Student: The target is adenylyl-sulfate kinase, with this sequence: MPERRGRGWAIWITGLPASGKSTIARGLARELTRMGIKVQVLESDELRRILTPNPTYTEEERDWFYHVMAWIGWLLVKNGVNVIFDATANRRAYRERARRLVGPDRFMEIYARCPLEVCMGRDRKGIYRLALEGKAKTVPGLQAPYEEPLEPDVVVDTSEMGPGECVKVVLKALLDRFYGGHPPGPLEGLKGP

The starting binder is a nanobody, numbered sequentially along its chain: QLQLVESGGGLVQAGGSLRLSCTASGSASERGWFRQGPGKEREFVASIHELLGLTYYADSVKGRFTISRDNAKNTLYLQMNSLKSEDTAVYYCAAVTLTPSEELEDHWGKGTRVTVSS

Computed backbone of the complex, before any changes:
């Protein structure tokens, strides 16, 4: 299948703010690189600096933002670049739009599950602190809803597992789904000195 | 700087067995074996990914060769059974590491000779 052989895959890592999504995304990207698998992380905070520098976080703005994010991911996938979406994307519809664009056969949803109380204690970016101080008003799971995945491809309980073990679980599932458990190794392509 | 030292090569009759060893000075993302026969280009033989232990074999050696490791000794093994004359080659240990700039870098041993006589 020439066209399908040239397409990438995408995964969406969702979860509450401070659930460990970015740690998992970064670790996963590093391990995929070690395996010779090219991947682009699309992180919502970075994209917002460009796309919505004065964010309102209304439902209309979020819908537009996640539509653009999903479209960027789809463009990458159709051109043979694998994608990790690193974003809460608090409505199921936002994540499901990406699944439809990319294609269900090339998409996985990963749930970084972490109880709100634990996420609030981890608050490295200060997002929950800002919400409690009245300086952030639409934090998912606190002032705005978070719609957890109904049928995630993978769930990792980040309150119970360390980052390395979470990455290993996700990586194995990804390789099984997209590579039949046996991706091409980087050594097979070498010529030697 | 990753160092790779092979051992275990030698002369063996067809149908026989040898086990090659490769000791590494550090960790790698993937380690494996290549070989270069007389007048031939170097070819892939087998490899193993460190994280998940995934193994890979060239079609010409599947079912006859087995790659394994002993992480306590930082040693990679190639068990070669049912040897054929076409397995005669210098066998090289190879490894891939990730540089600080996140690029893959290959490393090679000096090789160990295997001669399969009829």
């Amino acid at each position: 299948m020439p066209e399908r052989r040239g397409r990438g895959w995408a995964i969406w890592i969702t979860g509450l703010p401070a659930s460990g999504k970015s740690t998992i995304a970064r670790g996963l990207a590093r391990e995929l690189t070690r395996m010779g698998i090219k991947v682009q992380v699309l992180e919502s905070d970075e994209l917002r600096r460009i796309l919505t520098p004065n964010p309102t976080y209304t439902e209309e703005e979020r819908d537009w933002f996640y539509h653009v994010m999903a479209w960027i991911g789809w463009l990458l996938v159709k051109n043979g670049v694998n994608v990790i979406f690193d974003a809460t994307a608090n409505r199921r519809a936002y994540r499901e739009r990406a699944r439809r664009l990319v294609g269900p056969d090339r998409f996985m949803e990963i749930y970084a599950r972490c109880p709100l109380e634990v996420c609030m204690g981890r608050d490295r970016k200060g997002i929950y602190r800002l919400a409690l101080e009245g300086k952030a008003k639409t934090v998912p799971g606190l002032q705005a809803p978070y719609e957890e995945p109904l049928e995630p491809d993978v769930v990792v309980d980040t309150s119970e597992m360390g980052p390395g073990e979470c990455v290993k679980v996700v990586l194995k599932a990804l390789l099984d789904r997209f590579y039949g458990g046996h991706p091409p190794g980087p050594l097979e392509g070498l010529k030697g000195p | 700087q990753l160092q790779l030292v092979e051992s275990g090569g030698g002369l063996v009759q067809a149908g026989g067995s040898l086990r090659l060893s490769c000791t590494a000075s550090g960790s790698a993302s993937e380690r494996g074996w290549f070989r270069q026969g007389p007048g031939k280009e170097r070819e892939f033989v087998a490899s193993i990914h460190e994280l998940l232990g995934l193994t890979y074999y060239a079609d010409s050696v599947k079912g006859r060769f087995t790659i394994s490791r002993d992480n306590a000794k930082n040693t990679l093994y190639l068990q070669m059974n049912s040897l054929k004359s076409e397995d005669t080659a210098v066998y090289y240990c190879a490894a891939v590491t990730l540089t600080p700039s996140e690029e893959l870098e290959d490393h090679w041993g000096k090789g160990t000779r295997v001669t399969v006589s009829s």

How does it sit on the target?

Tutor: The structures and binding effects here are predicted, not measured, and could be mistaken. Binder residues E30, F34, F44, S47 and V96 gather around the target's L187, while the binder's D106 and W108 meet target L190 in the following loop. Binder S29, L98 and L104 lie against R34 on a target helix, with binder H49 and L51 nearby on target M35 and E31. Binder L52 reaches K168 and L171 on another target helix.

Student: Does L104->G in the binder improve its affinity for the target?

Tutor: No, predicted affinity drops sharply. The leucine rests against target R34, and with glycine there the binder has no reliable placement. Glycine removes the side chain and loosens the backbone, either of which could explain the loss.

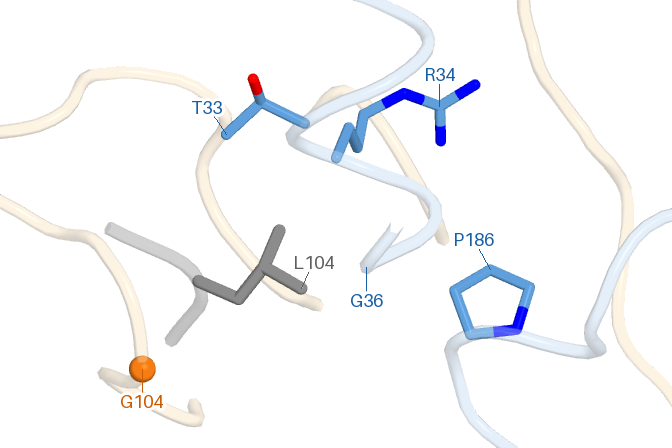
Binder L104->G, with the old side chain in gray, the new residue in orange, and target T33, R34, G36 and P186 in blue. Each close-up shows one of several predicted models, with close polar atoms joined by dashes; some don't hold up in repeat predictions, and the text doesn't count them.

Student: Does binding get worse or better with the L98->D mutant?

Tutor: Worse, most likely. Binder L98 lies along target R30 and R34, and the mutant settles into no convincing pose. An acid might seem a natural partner for arginines, but their side chains also have hydrocarbon stems, which leucine probably covers better.

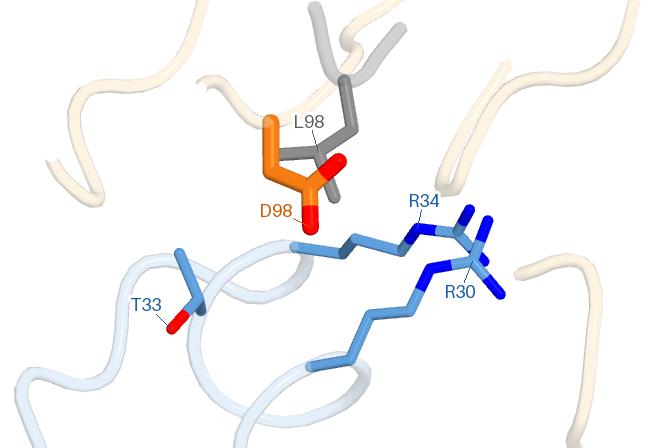
Binder L98->D beside target R30, T33 and R34.

Student: If the D106->T mutant were built, would it beat the starting design?

Tutor: Most likely, yes, and it becomes the best design so far. Both side chains touch target L190, and binder Y56 gains a contact with target E188. Threonine is uncharged and carries a methyl group, so it plausibly makes a better neighbor for leucine than aspartate, which prefers to stay in water.

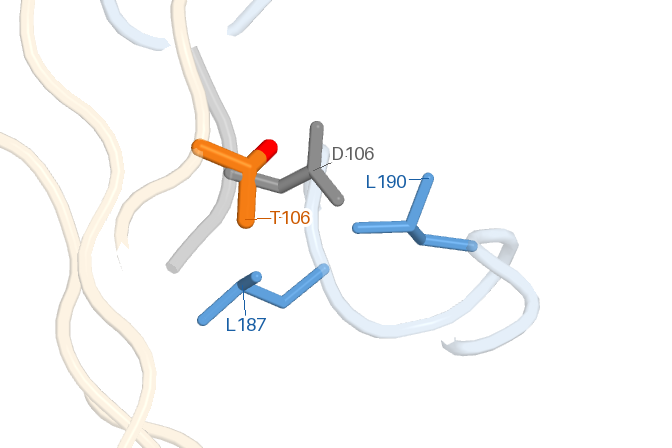
Binder D106->T beside target L187 and L190.

Student: With T106 carried forward, does S29->Q help or hurt?

Tutor: It hurts, by prediction. Glutamine touches target R34 as serine does, and binder E102 gains a salt bridge to target R30. However, binder E30 loses a hydrogen bond to the backbone of target L187. The longer side chain may shift its neighbor, at a cost the new bridge doesn't repay. S29 stays.

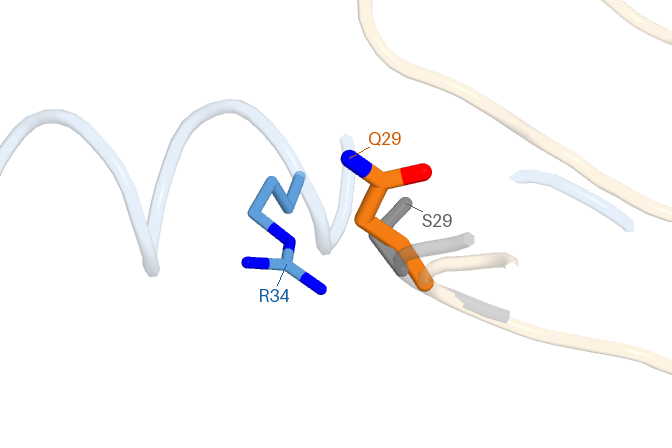
Binder S29->Q beside target R34.

Student: Can you tell me whether S47->P improves affinity?

Tutor: No, computed affinity drops. Serine touches target L187, whereas proline keeps no lasting contact. Binder T55 and Y56 also lose their hydrogen bonds to target H182 and P183, and Y56 leaves target G185, though it gains a hydrogen bond to target E188. Proline lacks a backbone NH and may distort the strand that supports these residues.

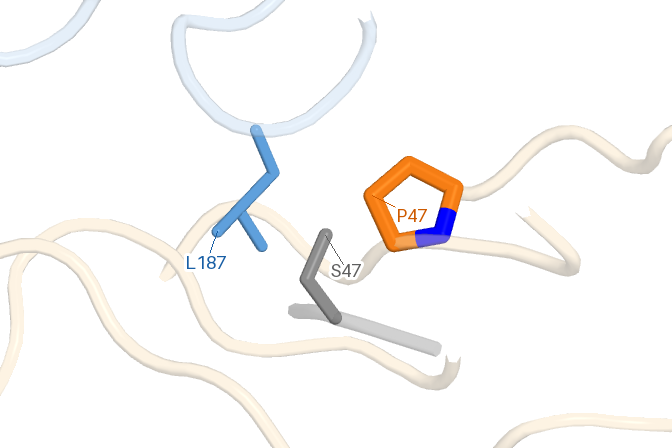
Binder S47->P beside target L187.

Student: Is binding worse or better with E30->F?

Tutor: Far worse, most likely. The glutamate both leans on target L187 and hydrogen-bonds to its backbone. With phenylalanine, no dependable complex emerges. The ring cannot make that bond and may also be too bulky here.

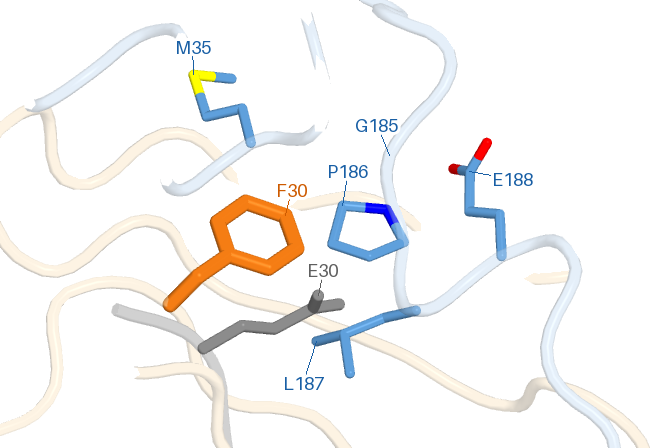
Binder E30->F among target M35, G185, P186, L187 and E188.

Student: Would a V96->T mutant beat the best design so far?

Tutor: Probably not; it is expected to fall short. Threonine meets target L187 as valine does, but binder E30 and S47 lose their hold on that leucine, including E30's hydrogen bond. Binder S47 and Y56 pick up target P186 instead. Since the two side chains are similar in shape, the likely trouble is a hydroxyl in a hydrophobic spot.

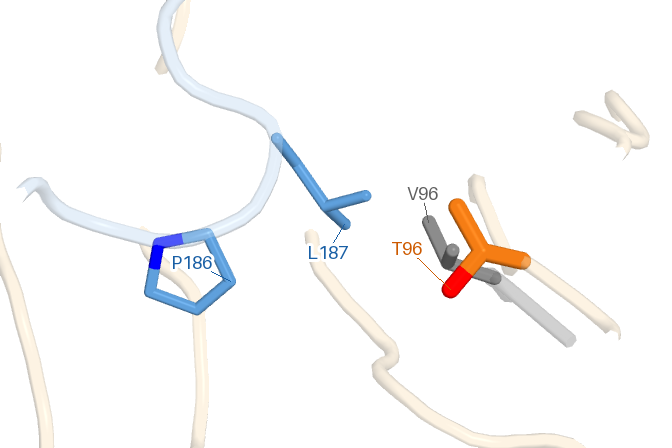
Binder V96->T beside target P186 and L187.

Student: Does S47->F help or hurt?

Tutor: It hurts badly in the prediction. Serine fits against target L187, while the mutant cannot be placed on the target with confidence. Phenylalanine often suits a leucine partner, but with binder F34 and F44 already around this one, there may be no room for another ring.

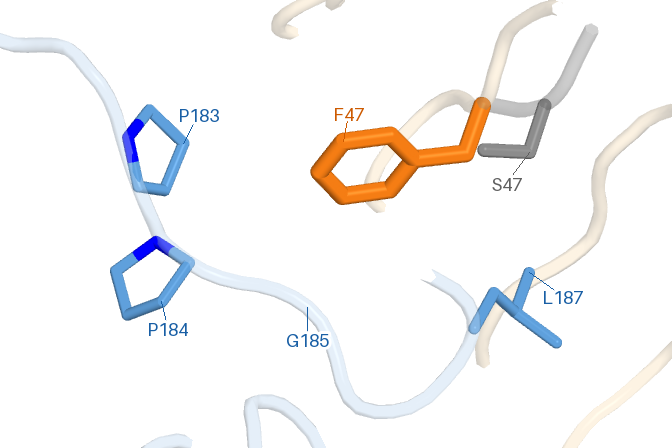
Binder S47->F near target P183, P184, G185 and L187.

Student: Do R31->V, G32->Y and V96->F together improve affinity?

Tutor: No, modelled affinity falls steeply. Beforehand, binder R31 and G32 only graze target L187, and V96 sits against it. Afterwards there is no trustworthy pose. The added rings could crowd the space for that leucine, but no single replacement can be blamed.

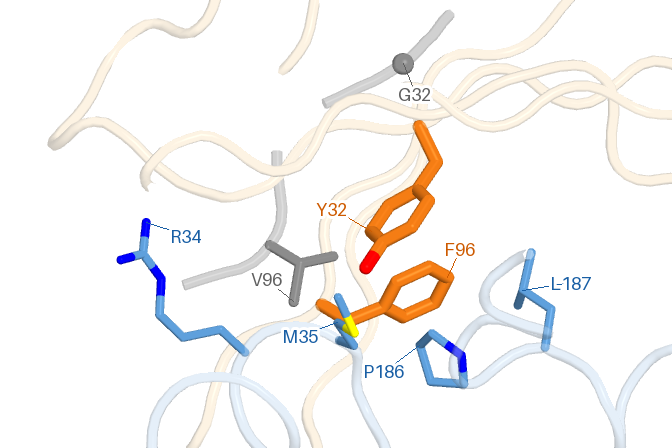
Binder V96->F and G32->Y near target R34, M35, P186 and L187.

Student: Does binding get worse or better with R31->M alone?

Tutor: Better, most likely, so M31 joins T106 in the best design so far. Methionine, like arginine, only brushes target L187, so its own contacts don't explain the gain. Elsewhere, binder H49 gains a hydrogen bond to the backbone of target R34, binder E50 forms a salt bridge with that arginine, and binder L51 reaches target L171, while binder L98 leaves target T33. The effect may be indirect, through how the binder's loops settle.

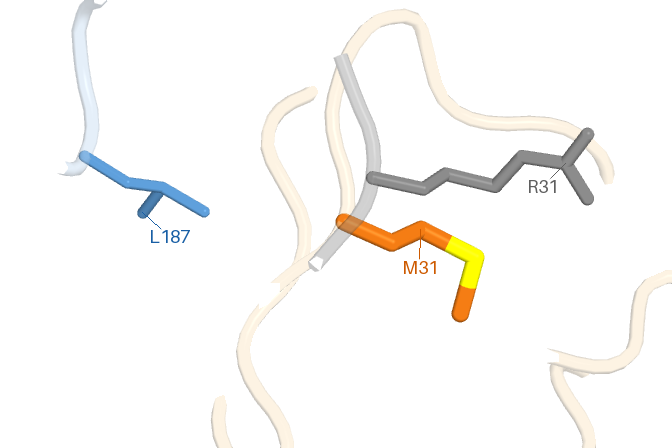
Binder R31->M beside target L187.

Student: Assuming H49->V were built on that design, would it bind better?

Tutor: Probably not; they are predicted to be about even, and H49 stays. Valine keeps the contact with target M35 but gives up the hydrogen bond to target R34. That suggests the bond adds little, or that a more hydrophobic neighbor for methionine makes up for it.

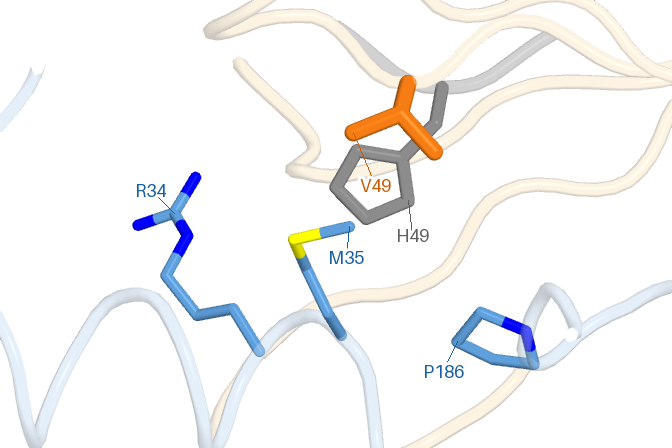
Binder H49->V near target R34, M35 and P186.

Student: Does combining H49->F, L51->F and T106->V help or hurt?

Tutor: It helps, by prediction, and all three enter the best design so far. Binder F49 lacks histidine's hydrogen bond but extends from target M35 to G185 and P186. Binder F51 keeps leucine's contact with target L171 and adds E31, V167 and K168. Binder V106 stays on target L190.

Elsewhere, binder S29 gains a hydrogen bond to the backbone of target R34, binder L98 trades target R30 for T33, and binder E30 and Y56 lose touch with target P186 and P184, respectively. Broader hydrophobic coverage is a reasonable explanation, though the credit can't be divided among the replacements.

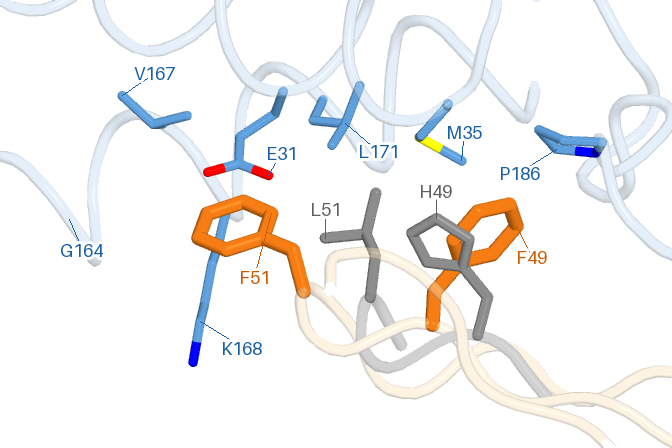
Binder L51->F and H49->F among target E31, M35, V167, K168, L171 and P186.

Student: Does E50->I improve affinity from there?

Tutor: No, affinity is expected to drop. Glutamate forms a salt bridge with target R34, while isoleucine finds no stable partner. Binder S29 also loses its hydrogen bond to that arginine's backbone. Binder V106 gains a contact with target L187, but that apparently doesn't make up for the lost charge pair.

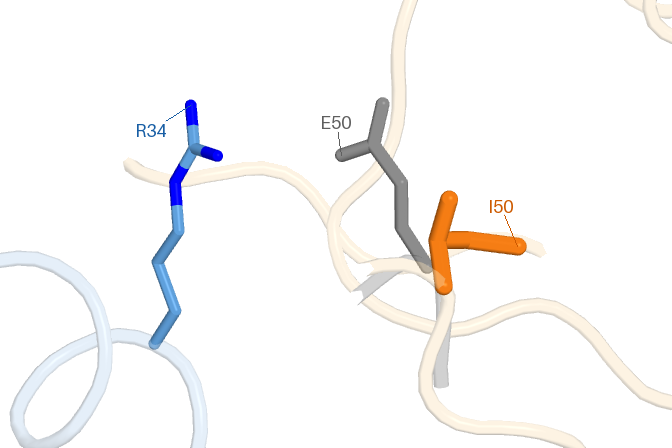
Binder E50->I beside target R34.

Student: Is binding worse or better with S47->R, L52->Y and L104->I together?

Tutor: Much worse, most likely. Binder R47 keeps target L187 and adds a hydrogen bond to the backbone of target P183. But binder Y52 holds only target K168, where leucine also reaches L171 and K172, and binder I104 keeps target P186 while losing R34. Among other shifts, binder F44 comes away from target L187 and E188. The lost packing probably outweighs the new bond, though the replacements aren't tested separately.

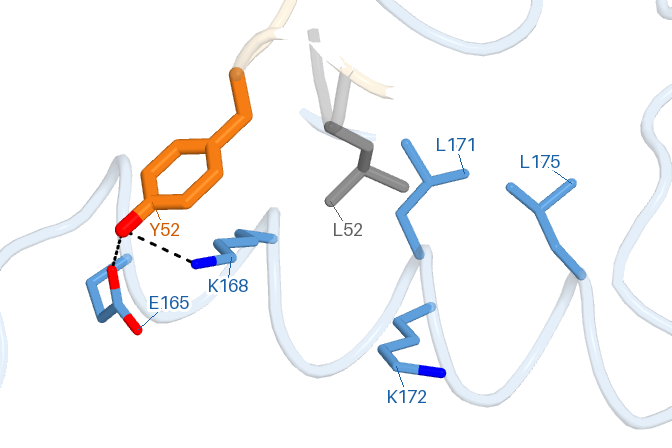
Binder L52->Y near target E165, K168, L171, K172 and L175.

Student: Would an E30->W mutant beat the best design so far?

Tutor: Probably not; it is predicted to fall far short. Tryptophan lies against target M35, G185 and P186 and hydrogen-bonds to the backbone of target R34, but glutamate's grip on target L187 is gone. Binder F49 loses target G185 and P186, and binder S29 loses its bond to target R34. The large ring seems to take over contacts that its neighbors already supply.

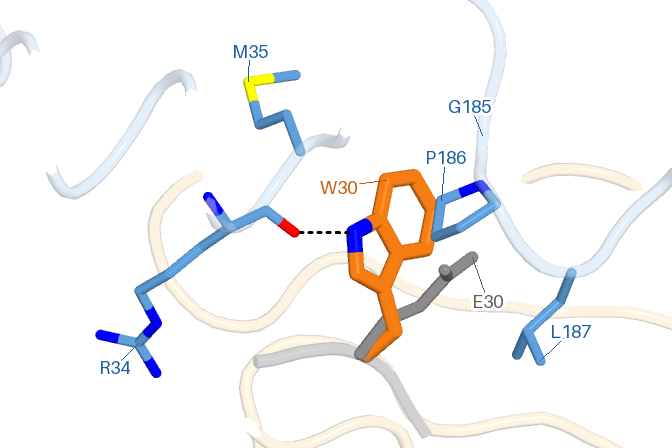
Binder E30->W among target R34, M35, G185, P186 and L187.

Student: Which design comes out best overall?

Tutor: The one carrying R31->M, H49->F, L51->F and D106->V relative to the start. It is predicted to bind far better than the starting design, with moderate confidence in its modelled interface.

Its sequence is: QLQLVESGGGLVQAGGSLRLSCTASGSASEMGWFRQGPGKEREFVASIFEFLGLTYYADSVKGRFTISRDNAKNTLYLQMNSLKSEDTAVYYCAAVTLTPSEELEVHWGKGTRVTVSS

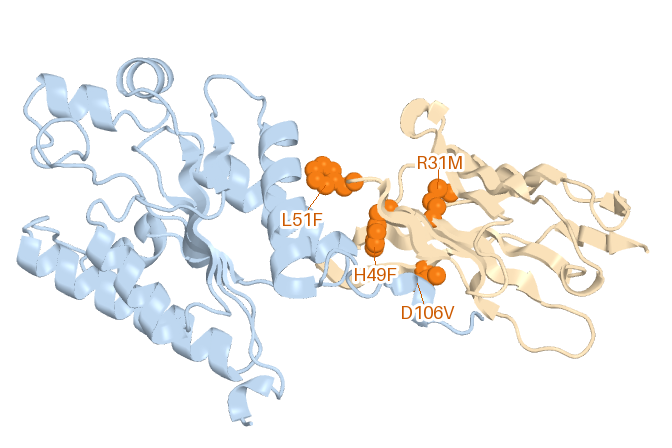
The whole final complex, with the target in pale blue, the binder in pale orange, and the side chains that differ from the start as orange spheres.

Student: What does this target want from a binder?

Tutor: The predictions favor a snug, mostly hydrophobic cradle for target L187, made from binder F34, F44, A94, V96 and a small S47, with E30 bonding to that leucine's backbone. Around target R34, they favor leucines at binder 98 and 104, a serine at 29 and an acid at 50 to pair with the charge. They also prefer an uncharged side chain at binder 106, facing target L190, and methionine over arginine at binder 31.

Phenylalanines at binder 49 and 51 are favored as a set with V106. The first covers target M35 and P186, and the second joins binder L52 on the helix bearing target K168 and L171.

The predictions argue against aromatic rings at binder 30, proline or bulk at 47, a hydroxyl at 96, an acid at 98 and glycine at 104. Added hydrophobic surface seems to pay only where it fits and leaves the contacts with target L187 and R34 intact.